The target is a pyrophosphatase with this sequence: MQAHSLSLSSLQAFQSLCHGAAVDGGWWNSLAWRDPDARKHFIAGKLALVHSEVSEALEAFRKDLMDDHLPERKGMEVEMADAVIRILDLAGALHLDVFGAAMEKIRYNATRADHLPANRALPGGKSI

The starting minibinder has this sequence: NNETVEEKAQIYDSMVEIVELAQGKPQYYGEMKKVLRKIEELVNNGEYEKARKLAEDFIEKLR

The predicted pose of the binder on its target:
Amino acid sequence: MQAHSLSLSSLQAFQSLCHGAAVDGGWWNSLAWRDPDARKHFIAGKLALVHSEVSEALEAFRKDLMDDHLPERKGMEVEMADAVIRILDLAGALHLDVFGAAMEKIRYNATRADHLPANRALPGGKSI
Amino acid sequence: NNETVEEKAQIYDSMVEIVELAQGKPQYYGEMKKVLRKIEELVNNGEYEKARKLAEDFIEKLR
Repeated sequence: MQAHSLSLSSLQAFQSLCHGAAVDGGWWNSLAWRDPDARKHFIAGKLALVHSEVSEALEAFRKDLMDDHLPERKGMEVEMADAVIRILDLAGALHLDVFGAAMEKIRYNATRADHLPANRALPGGKSI
Repeated sequence: NNETVEEKAQIYDSMVEIVELAQGKPQYYGEMKKVLRKIEELVNNGEYEKARKLAEDFIEKLR
């Protein structure tokens, strides 16, 4: 669908923006990234950073914090945004089409019987 | 200091260990984010010994 395609291409362009900004900032100049033997460790470190952003979002939510640098935004909102930026930067570096994969998973999940609300609402499922 | 690729890889593995050790310890989540970001900055700036010491110190704190 035309509106659906425009939305997807805008999201994929945002992934390219996130990765391009990190490249321009020099964050992909590491020797560990360039060496095939160290690359997986570098990638794992990038994933650890994503994990920390989500953990801080949970803490900001629990404490109802505002962001220190963007004080009109909830801390949770900014930490989630930071996690998204890091995910899309890494996905860009690895040539992973995260938004294409997300669309496939949304369609897959919508058609599975075990994900349908009616199956969860069955007396045994809901009454338990 | 010119660190070997393996020594640099160890710092990133320490970042993963930090995440694993901190799981379920929400009192450390704010500090963990700051520490991991500082390690990333130090490594990117070539300050590998400082990054390693910071990682080791925080791992010990989490244990």

Every structure and binding outcome described here is computed, not measured.

Binder Glu41, on the second helix, only grazes target Trp27. Is it true or false that the Glu41→Asp mutant and the starting design are predicted to bind about equally?

True, so the starting design remains the running best. Aspartate keeps the negative charge and the faint contact, which suggests that side-chain length matters little here.

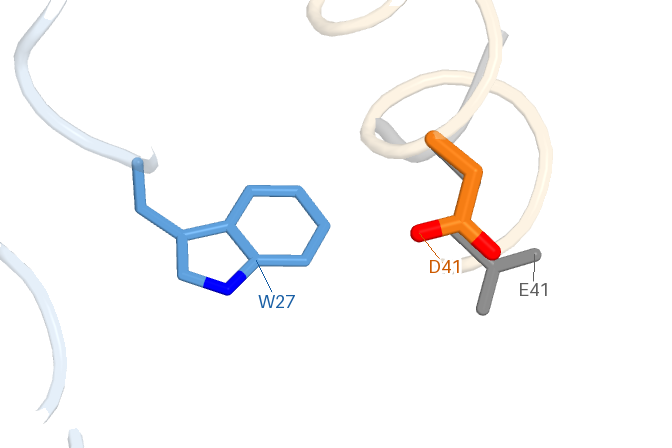
Glu41→Asp beside target Trp27, with the old side chain gray, the new one orange and target residues blue. In every panel, a dashed line is a polar contact in that particular model; the description keeps to bonds found in a majority of the models.

Binder Tyr29, on the second helix, rests against target Ser55. What impact does Tyr29→Trp have on predicted binding strength?

Essentially none, and the running best stands. Tryptophan keeps the contact and also reaches target Leu58 and Glu59, but covering that extra surface appears to bring no net benefit.

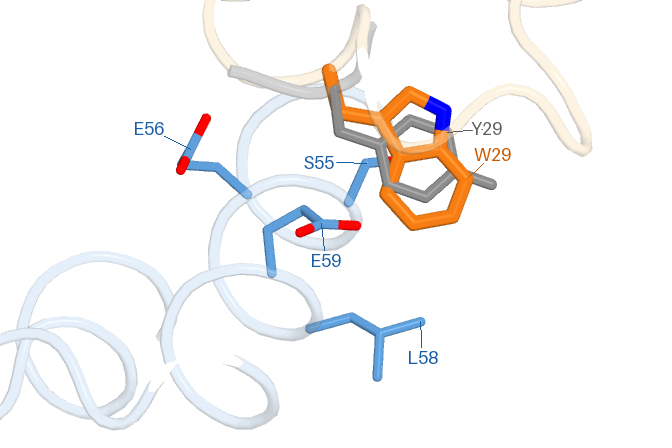
Tyr29→Trp with target Ser55, Glu56, Leu58 and Glu59.

Binder Leu36, on the second helix, lightly brushes target Ala48, Leu49 and Ser52. Which better describes the Leu36→Tyr mutant: a stronger predicted binder than the running best, or a weaker one?

A weaker one, and leucine stays. The mutant cannot be placed reliably on the target, so its contacts are unknown. A long, rigid ring with a polar tip may not fit the space that accommodates leucine.

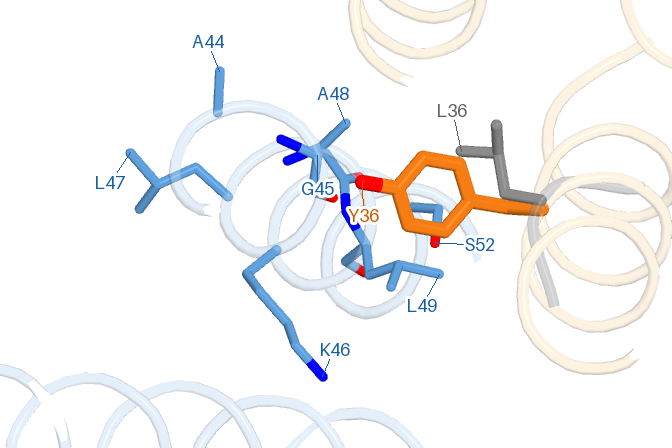
Leu36→Tyr laid onto the earlier design's pose, near target Ala48, Leu49 and Ser52.

Binder Val5, on the first helix, meets target Asp35 and Ala38, and binder Tyr29 meets target Ser55. On the second helix, binder Glu40 lies against target Trp27 and Leu49 and forms salt bridges with target Lys46 and Arg86. What does Val5→Arg + Tyr29→Ser + Glu40→Leu do to predicted affinity?

It reduces it, and the swaps are dropped. No dependable model of the complex emerges. Leucine cannot pair with the target's positive charges, a plausible cost, though the other swaps could also contribute.

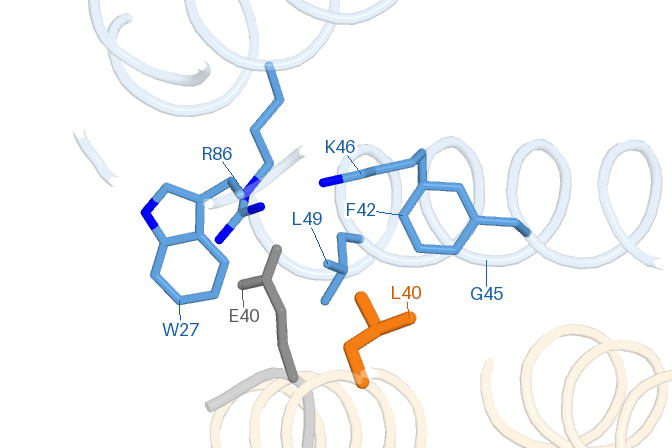
Glu40→Leu with target Trp27, Lys46, Leu49 and Arg86.

Binder Tyr12, on the first helix, sits against target His41, Phe42 and Gly45, while binder Pro26 and Tyr29 touch target Arg62 and Ser55, respectively. Is predicted binding diminished in the Tyr12→Ile + Pro26→Asp + Tyr29→Leu mutant?

Yes, and the running best is unchanged. The mutant's position on the target is uncertain, so contacts cannot explain the loss. Two aromatic rings disappear and a negative charge arrives, and their effects cannot be separated.

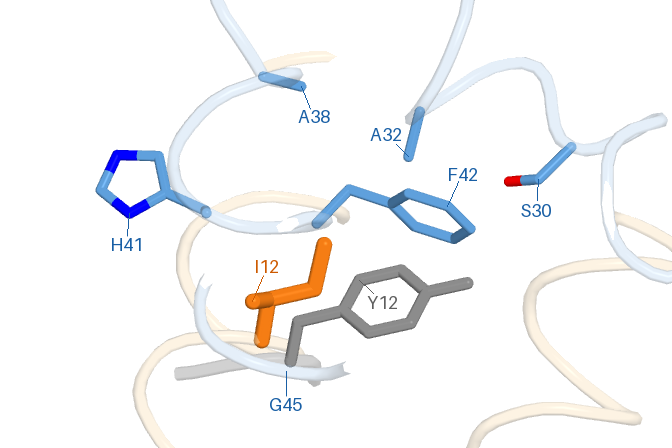
Tyr12→Ile with target His41, Phe42 and Gly45.

Binder Val16, on the first helix, touches target Ala44, and binder Gln23, in a loop, skims target His51. Binder Arg37, on the second helix, lies near the likewise positive target Arg86. Is it true or false that Val16→Arg + Gln23→Lys + Arg37→Val leaves predicted binding about the same?

False; the mutant is predicted to bind worse and is set aside. It has no trustworthy bound arrangement. Any relief of repulsion at position 37 may be outweighed by forcing a long, charged arginine into valine's small nonpolar contact.

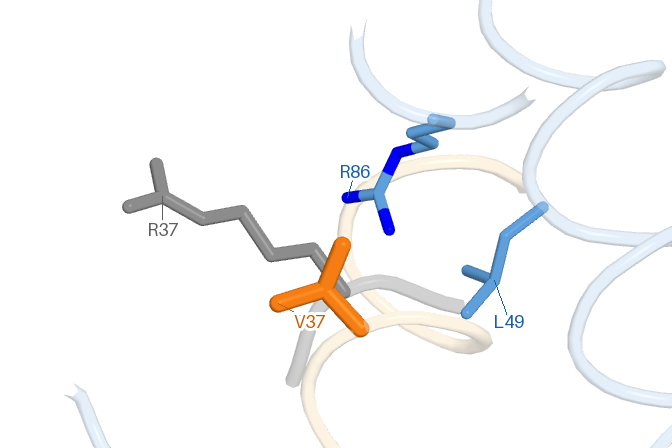
Arg37→Val with target Leu49 and Arg86.

Binder Tyr12 lies against target His41, Phe42 and Gly45. How does Tyr12→Asn alone affect predicted binding strength?

It increases it, and this mutant becomes the running best. Asparagine touches the same target residues, while binder Pro26 loses contact with target Arg62. These contacts do not explain the gain, though a compact polar side chain may sit more comfortably against the target helix than a bulky ring.

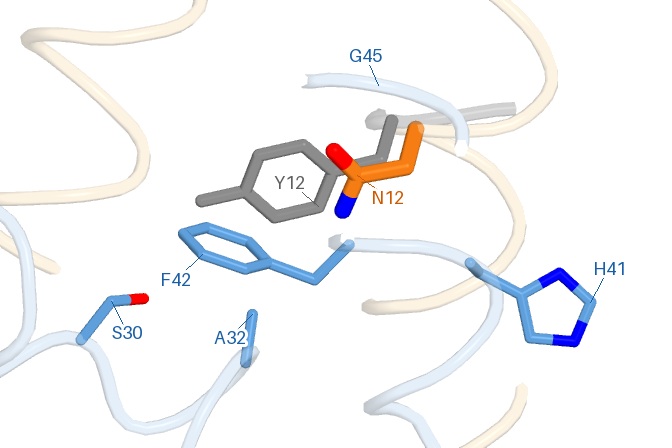
Tyr12→Asn with target His41, Phe42 and Gly45.

Binder Tyr29 now touches target Ser55 and Glu59, and binder Glu40 still pairs with target Lys46 and Arg86. Farther along the second helix, binder Val43 just reaches target Ser30, Ala32 and Phe42. Is Tyr29→Asn + Glu40→Trp + Val43→Tyr expected to give a stronger binder than the running best, or a weaker one?

A far weaker one, so nothing carries forward. The complex cannot be modelled with confidence. Losing the glutamate's salt bridges while crowding two large rings onto neighboring helical turns is a likely cause, but no swap is tested alone.

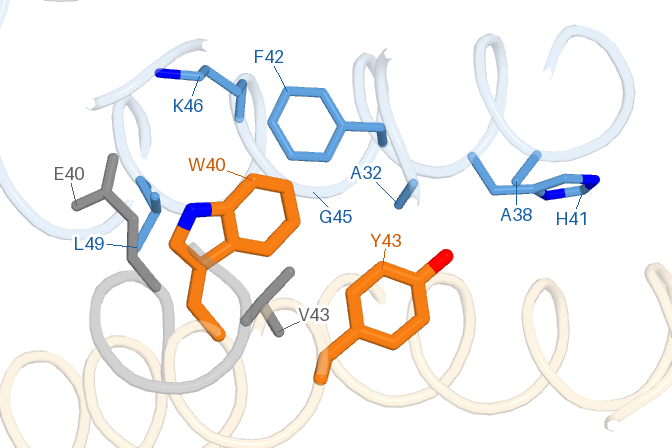
Glu40→Trp + Val43→Tyr with target Ala32, Phe42, Lys46 and Leu49.

Binder Val5 now contacts target Asp37 and Ala38, and binder Asn12 contacts target His41, Phe42 and Gly45. Binder Asn44, on the second helix, touches target Trp27 and hydrogen-bonds to the backbone of target Gly26. What does Val5→Ile + Asn12→Tyr + Asn44→Phe do to computed affinity?

It lowers it, and the running best holds. Isoleucine meets target Leu31 and Asp35, tyrosine keeps the neighbors of position 12, and phenylalanine touches target Gly26 and Trp27 without the hydrogen bond. Binder Arg37 gains a salt bridge to target Asp82, while binder Lys8 leaves target Leu31. Undoing the favorable swap at position 12 probably contributes, as may the lost hydrogen bond.

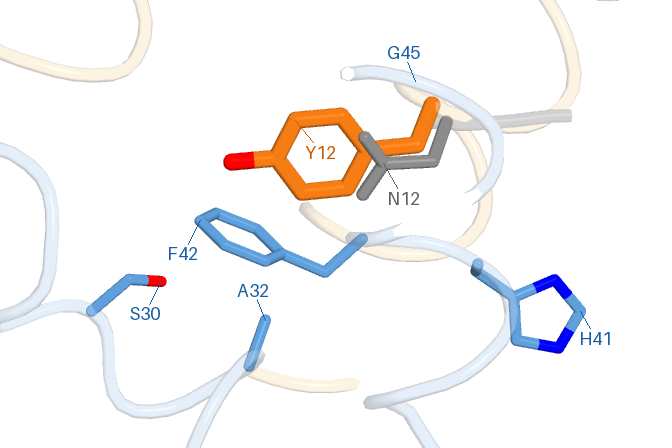
Asn12→Tyr with target His41, Phe42 and Gly45.

From its loop, binder Gln23 makes only glancing contact with target His51. Is modelled binding diminished in the Gln23→Glu mutant?

No, it is about the same, and glutamine stays. Glutamate makes no lasting contact with the target, suggesting that the original touch contributes little.

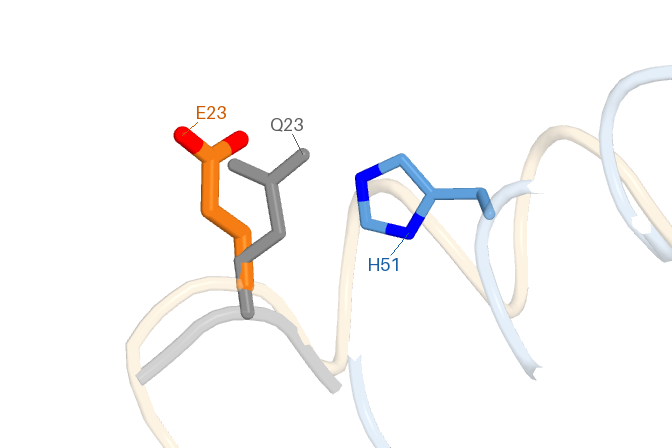
Gln23→Glu with target His51.

Binder Lys8, on the first helix, leans on target Leu31 and Ala32. Is it true or false that the Lys8→Glu mutant and the running best are expected to bind about equally?

False; the mutant is predicted to bind better and becomes the running best. Glutamate still touches target Ala32 and forms hydrogen bonds to its backbone and to target Ser30. Binder Thr4 and Val5 settle against target Leu31, with the valine leaving target Asp37 and Ala38. A carboxylate can accept hydrogen bonds that lysine's charged tip cannot, which probably helps anchor this end of the helix.

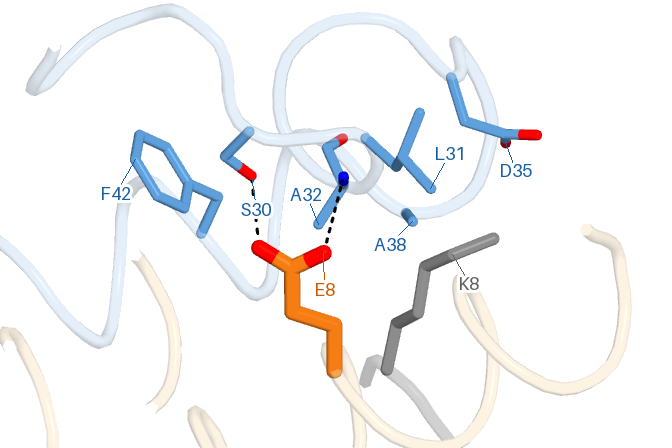
Lys8→Glu with target Ser30, Leu31 and Ala32.

Binder Val19, on the first helix, nestles against target Ala48 and His51. What impact does Val19→Thr have on computed binding strength?

It is largely unaffected, and valine is retained. Threonine keeps both contacts, and binder Leu36 comes to rest on target Ala48. The two side chains share a branched shape, which may matter more here than polarity.

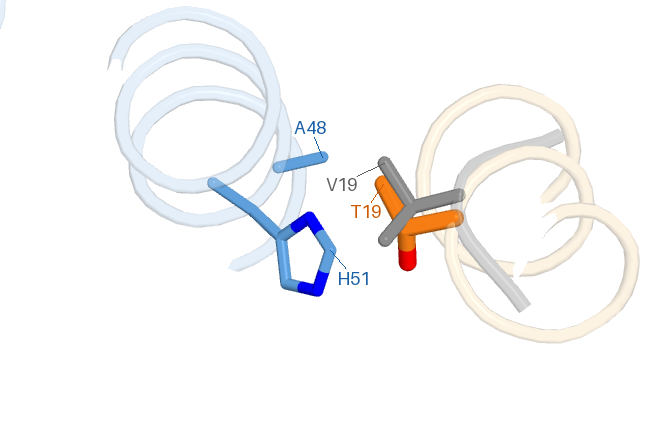
Val19→Thr with target Ala48 and His51.

Binder Glu41 still only brushes target Trp27. On the present running best, does Glu41→Asp give a stronger predicted binder or a weaker one?

Neither; it is modelled to bind equivalently and is not kept. Aspartate again makes the same marginal contact, consistent with a position at the fringe of the interface.

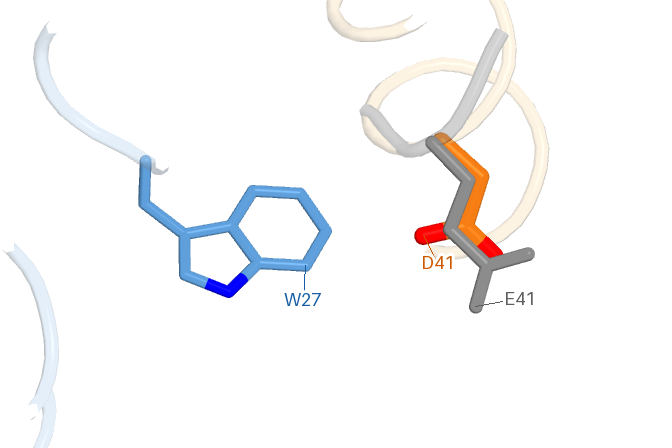
Glu41→Asp with target Trp27.

Binder Lys33, on the second helix, touches target Glu56 and forms salt bridges with target Glu53, Glu79 and Asp82. Binder Glu40 pairs with target Lys46 and Arg86, and both it and binder Asn44 touch target Trp27. What does Lys33→Glu + Glu40→Asp + Asn44→Gly do to predicted affinity?

It reduces it sharply, and the swaps are discarded. Binder Glu33 touches target Ser52 and Glu56 but brings negative charge close to target Glu53 and Glu79. Binder Asp40 keeps only its contact with target Leu49, binder Gly44 has no steady partner, and binder Glu8 no longer rests against target Ala32. Charge repulsion and an acid too short for its salt bridges are likely causes, and glycine may also loosen the helix. Their individual shares are unknown.

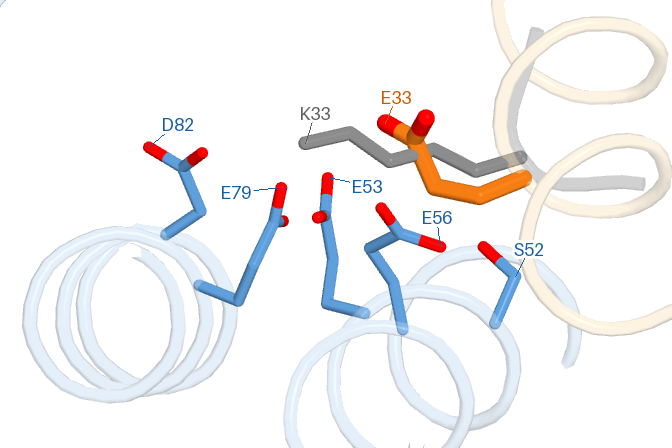
Lys33→Glu with target Ser52, Glu53, Glu56, Glu79 and Asp82.

Binder Val5 touches target Leu31 and Asp35. On the second helix, the backbone of binder Gly30 hydrogen-bonds to target Glu56, and binder Glu41 skims target Trp27. Is predicted binding diminished in the Val5→Ile + Gly30→His + Glu41→Arg mutant?

No, it is enhanced, and all three swaps enter the running best. Histidine preserves the backbone bond while adding packing and a further hydrogen bond with target Glu56. Isoleucine and arginine keep their predecessors' contacts. The histidine offers the most visible explanation, but extra nonpolar bulk at position 5 or the charge reversal at position 41 could also help.

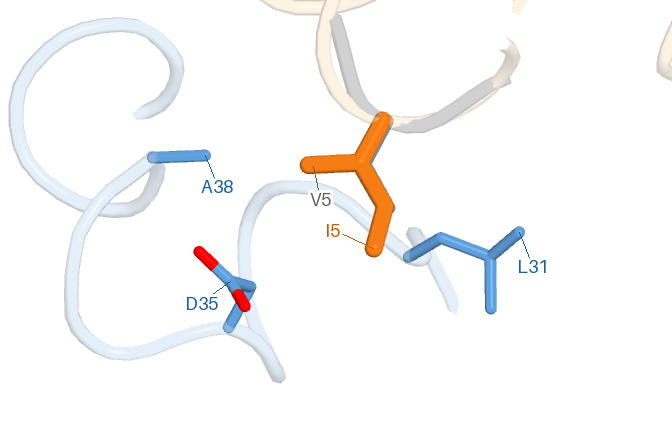
Val5→Ile with target Leu31, Asp35 and Ala38.

On the first helix, binder Ala9 touches target His41, while binder Glu6 has no stable target contact. Nor, by now, does binder Val43. Is it true or false that the Glu6→Ala + Ala9→Val + Val43→Thr mutant roughly matches the running best in predicted binding?

False; it is predicted to bind better and takes over as the running best. Binder Val9 reaches target Ala38 as well as His41, the other two positions remain without steady partners, and binder Met15 loses a contact with target Gly45. Valine may fill space that alanine leaves open, although indirect effects of the other swaps cannot be excluded.

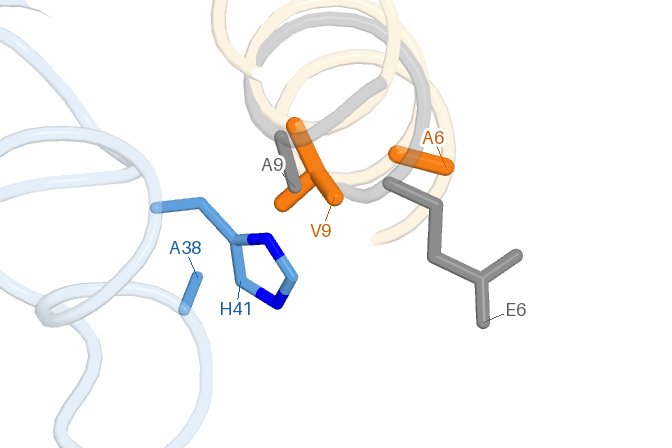
Glu6→Ala + Ala9→Val with target Ala38 and His41.

Binder Asn1, at the chain's tip, grazes target Leu31, and binder Asp13, on the first helix, touches and hydrogen-bonds to target His41. Binder Lys33 holds its salt bridges to target Glu53, Glu79 and Asp82. How does Asn1→Ile + Asp13→His + Lys33→Tyr affect modelled binding strength?

It decreases it greatly, and the running best stands. Isoleucine rests on target Leu31, and histidine keeps the contacts with target His41. Tyrosine lies against target Ser52, Glu53, Glu56 and Glu79 but forms no salt bridges. Binder Met15 regains target Gly45, yet binder Asn12 leaves target Phe42, and the backbone hydrogen bonds linking binder Glu8 to target Ala32 and binder His30 to target Glu56 disappear. The acidic cluster probably needs a positive partner, though both mutants that remove the lysine also carry other swaps.

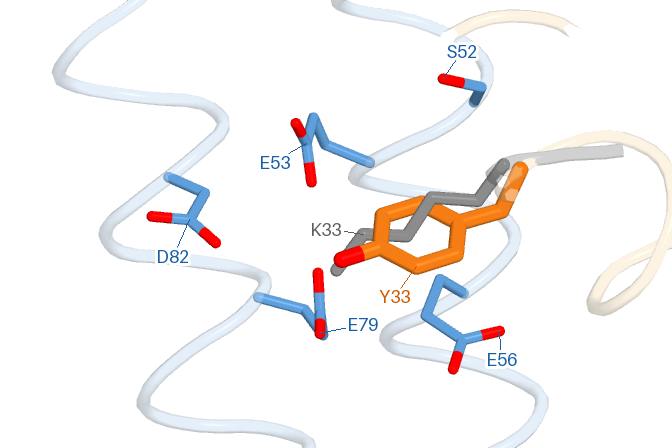
Lys33→Tyr with target Ser52, Glu53, Glu56, Glu79 and Asp82.

Binder Tyr29 rests on target Ser55, as it does at the start. Is the Tyr29→Trp mutant a stronger predicted binder than the present running best, or a weaker one?

Neither; the two are about equivalent, and tyrosine stays. Tryptophan again adds target Leu58 and Glu59 to its contacts, suggesting that broader coverage of this patch is worth little.

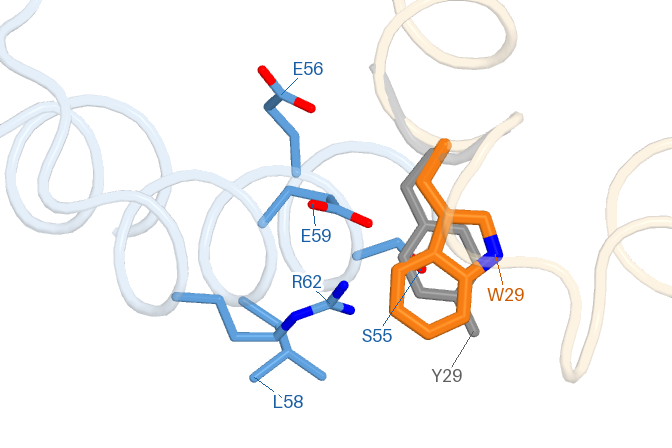
Tyr29→Trp with target Ser55, Leu58 and Glu59.

The overall best design carries Val5→Ile + Glu6→Ala + Lys8→Glu + Ala9→Val + Tyr12→Asn + Gly30→His + Glu41→Arg + Val43→Thr. It is predicted to bind far better than the starting design, with a confidently modelled interface.

Its sequence is: NNETIAEEVQINDSMVEIVELAQGKPQYYHEMKKVLRKIERLTNNGEYEKARKLAEDFIEKLR

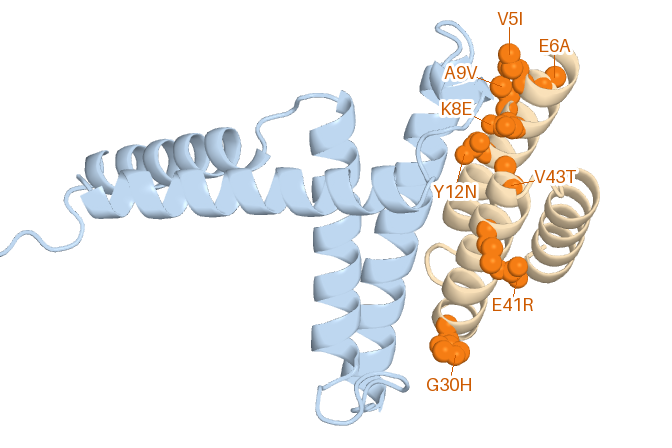
The whole final complex, with the target pale blue, the binder pale orange and the side chains that differ from the start as orange spheres.

On the binder's first helix, the predictions favor a hydrogen-bond acceptor, Glu8, by the backbone of target Ala32, and a compact polar residue, Asn12, against target His41, Phe42 and Gly45. These are the only gains traced to single swaps. With less certainty, they favor branched nonpolar side chains at binder positions 5 and 9, facing target Leu31 and Ala38, respectively. Binder Asp13 keeps its hydrogen bond to target His41, while binder Met15, Val16 and Val19 supply packing, with threonine tolerated at position 19.

On the second helix, the predictions favor matched charges: binder Lys33 against target Glu53, Glu79 and Asp82, with binder Arg37 joining the same cluster, and binder Glu40 reaching target Lys46 and Arg86. Hydrogen bonds flank these pairs, from binder His30 to target Glu56 and from binder Asn44 to the backbone of target Gly26.

The predictions disfavor tyrosine at binder positions 12 and 36. Judging from combined swaps, they also disfavor giving up the positive charge at binder position 33 or the long acidic side chain at position 40. A larger ring at binder position 29, an acid at 23 or a shorter acid at 41 brings no predicted advantage.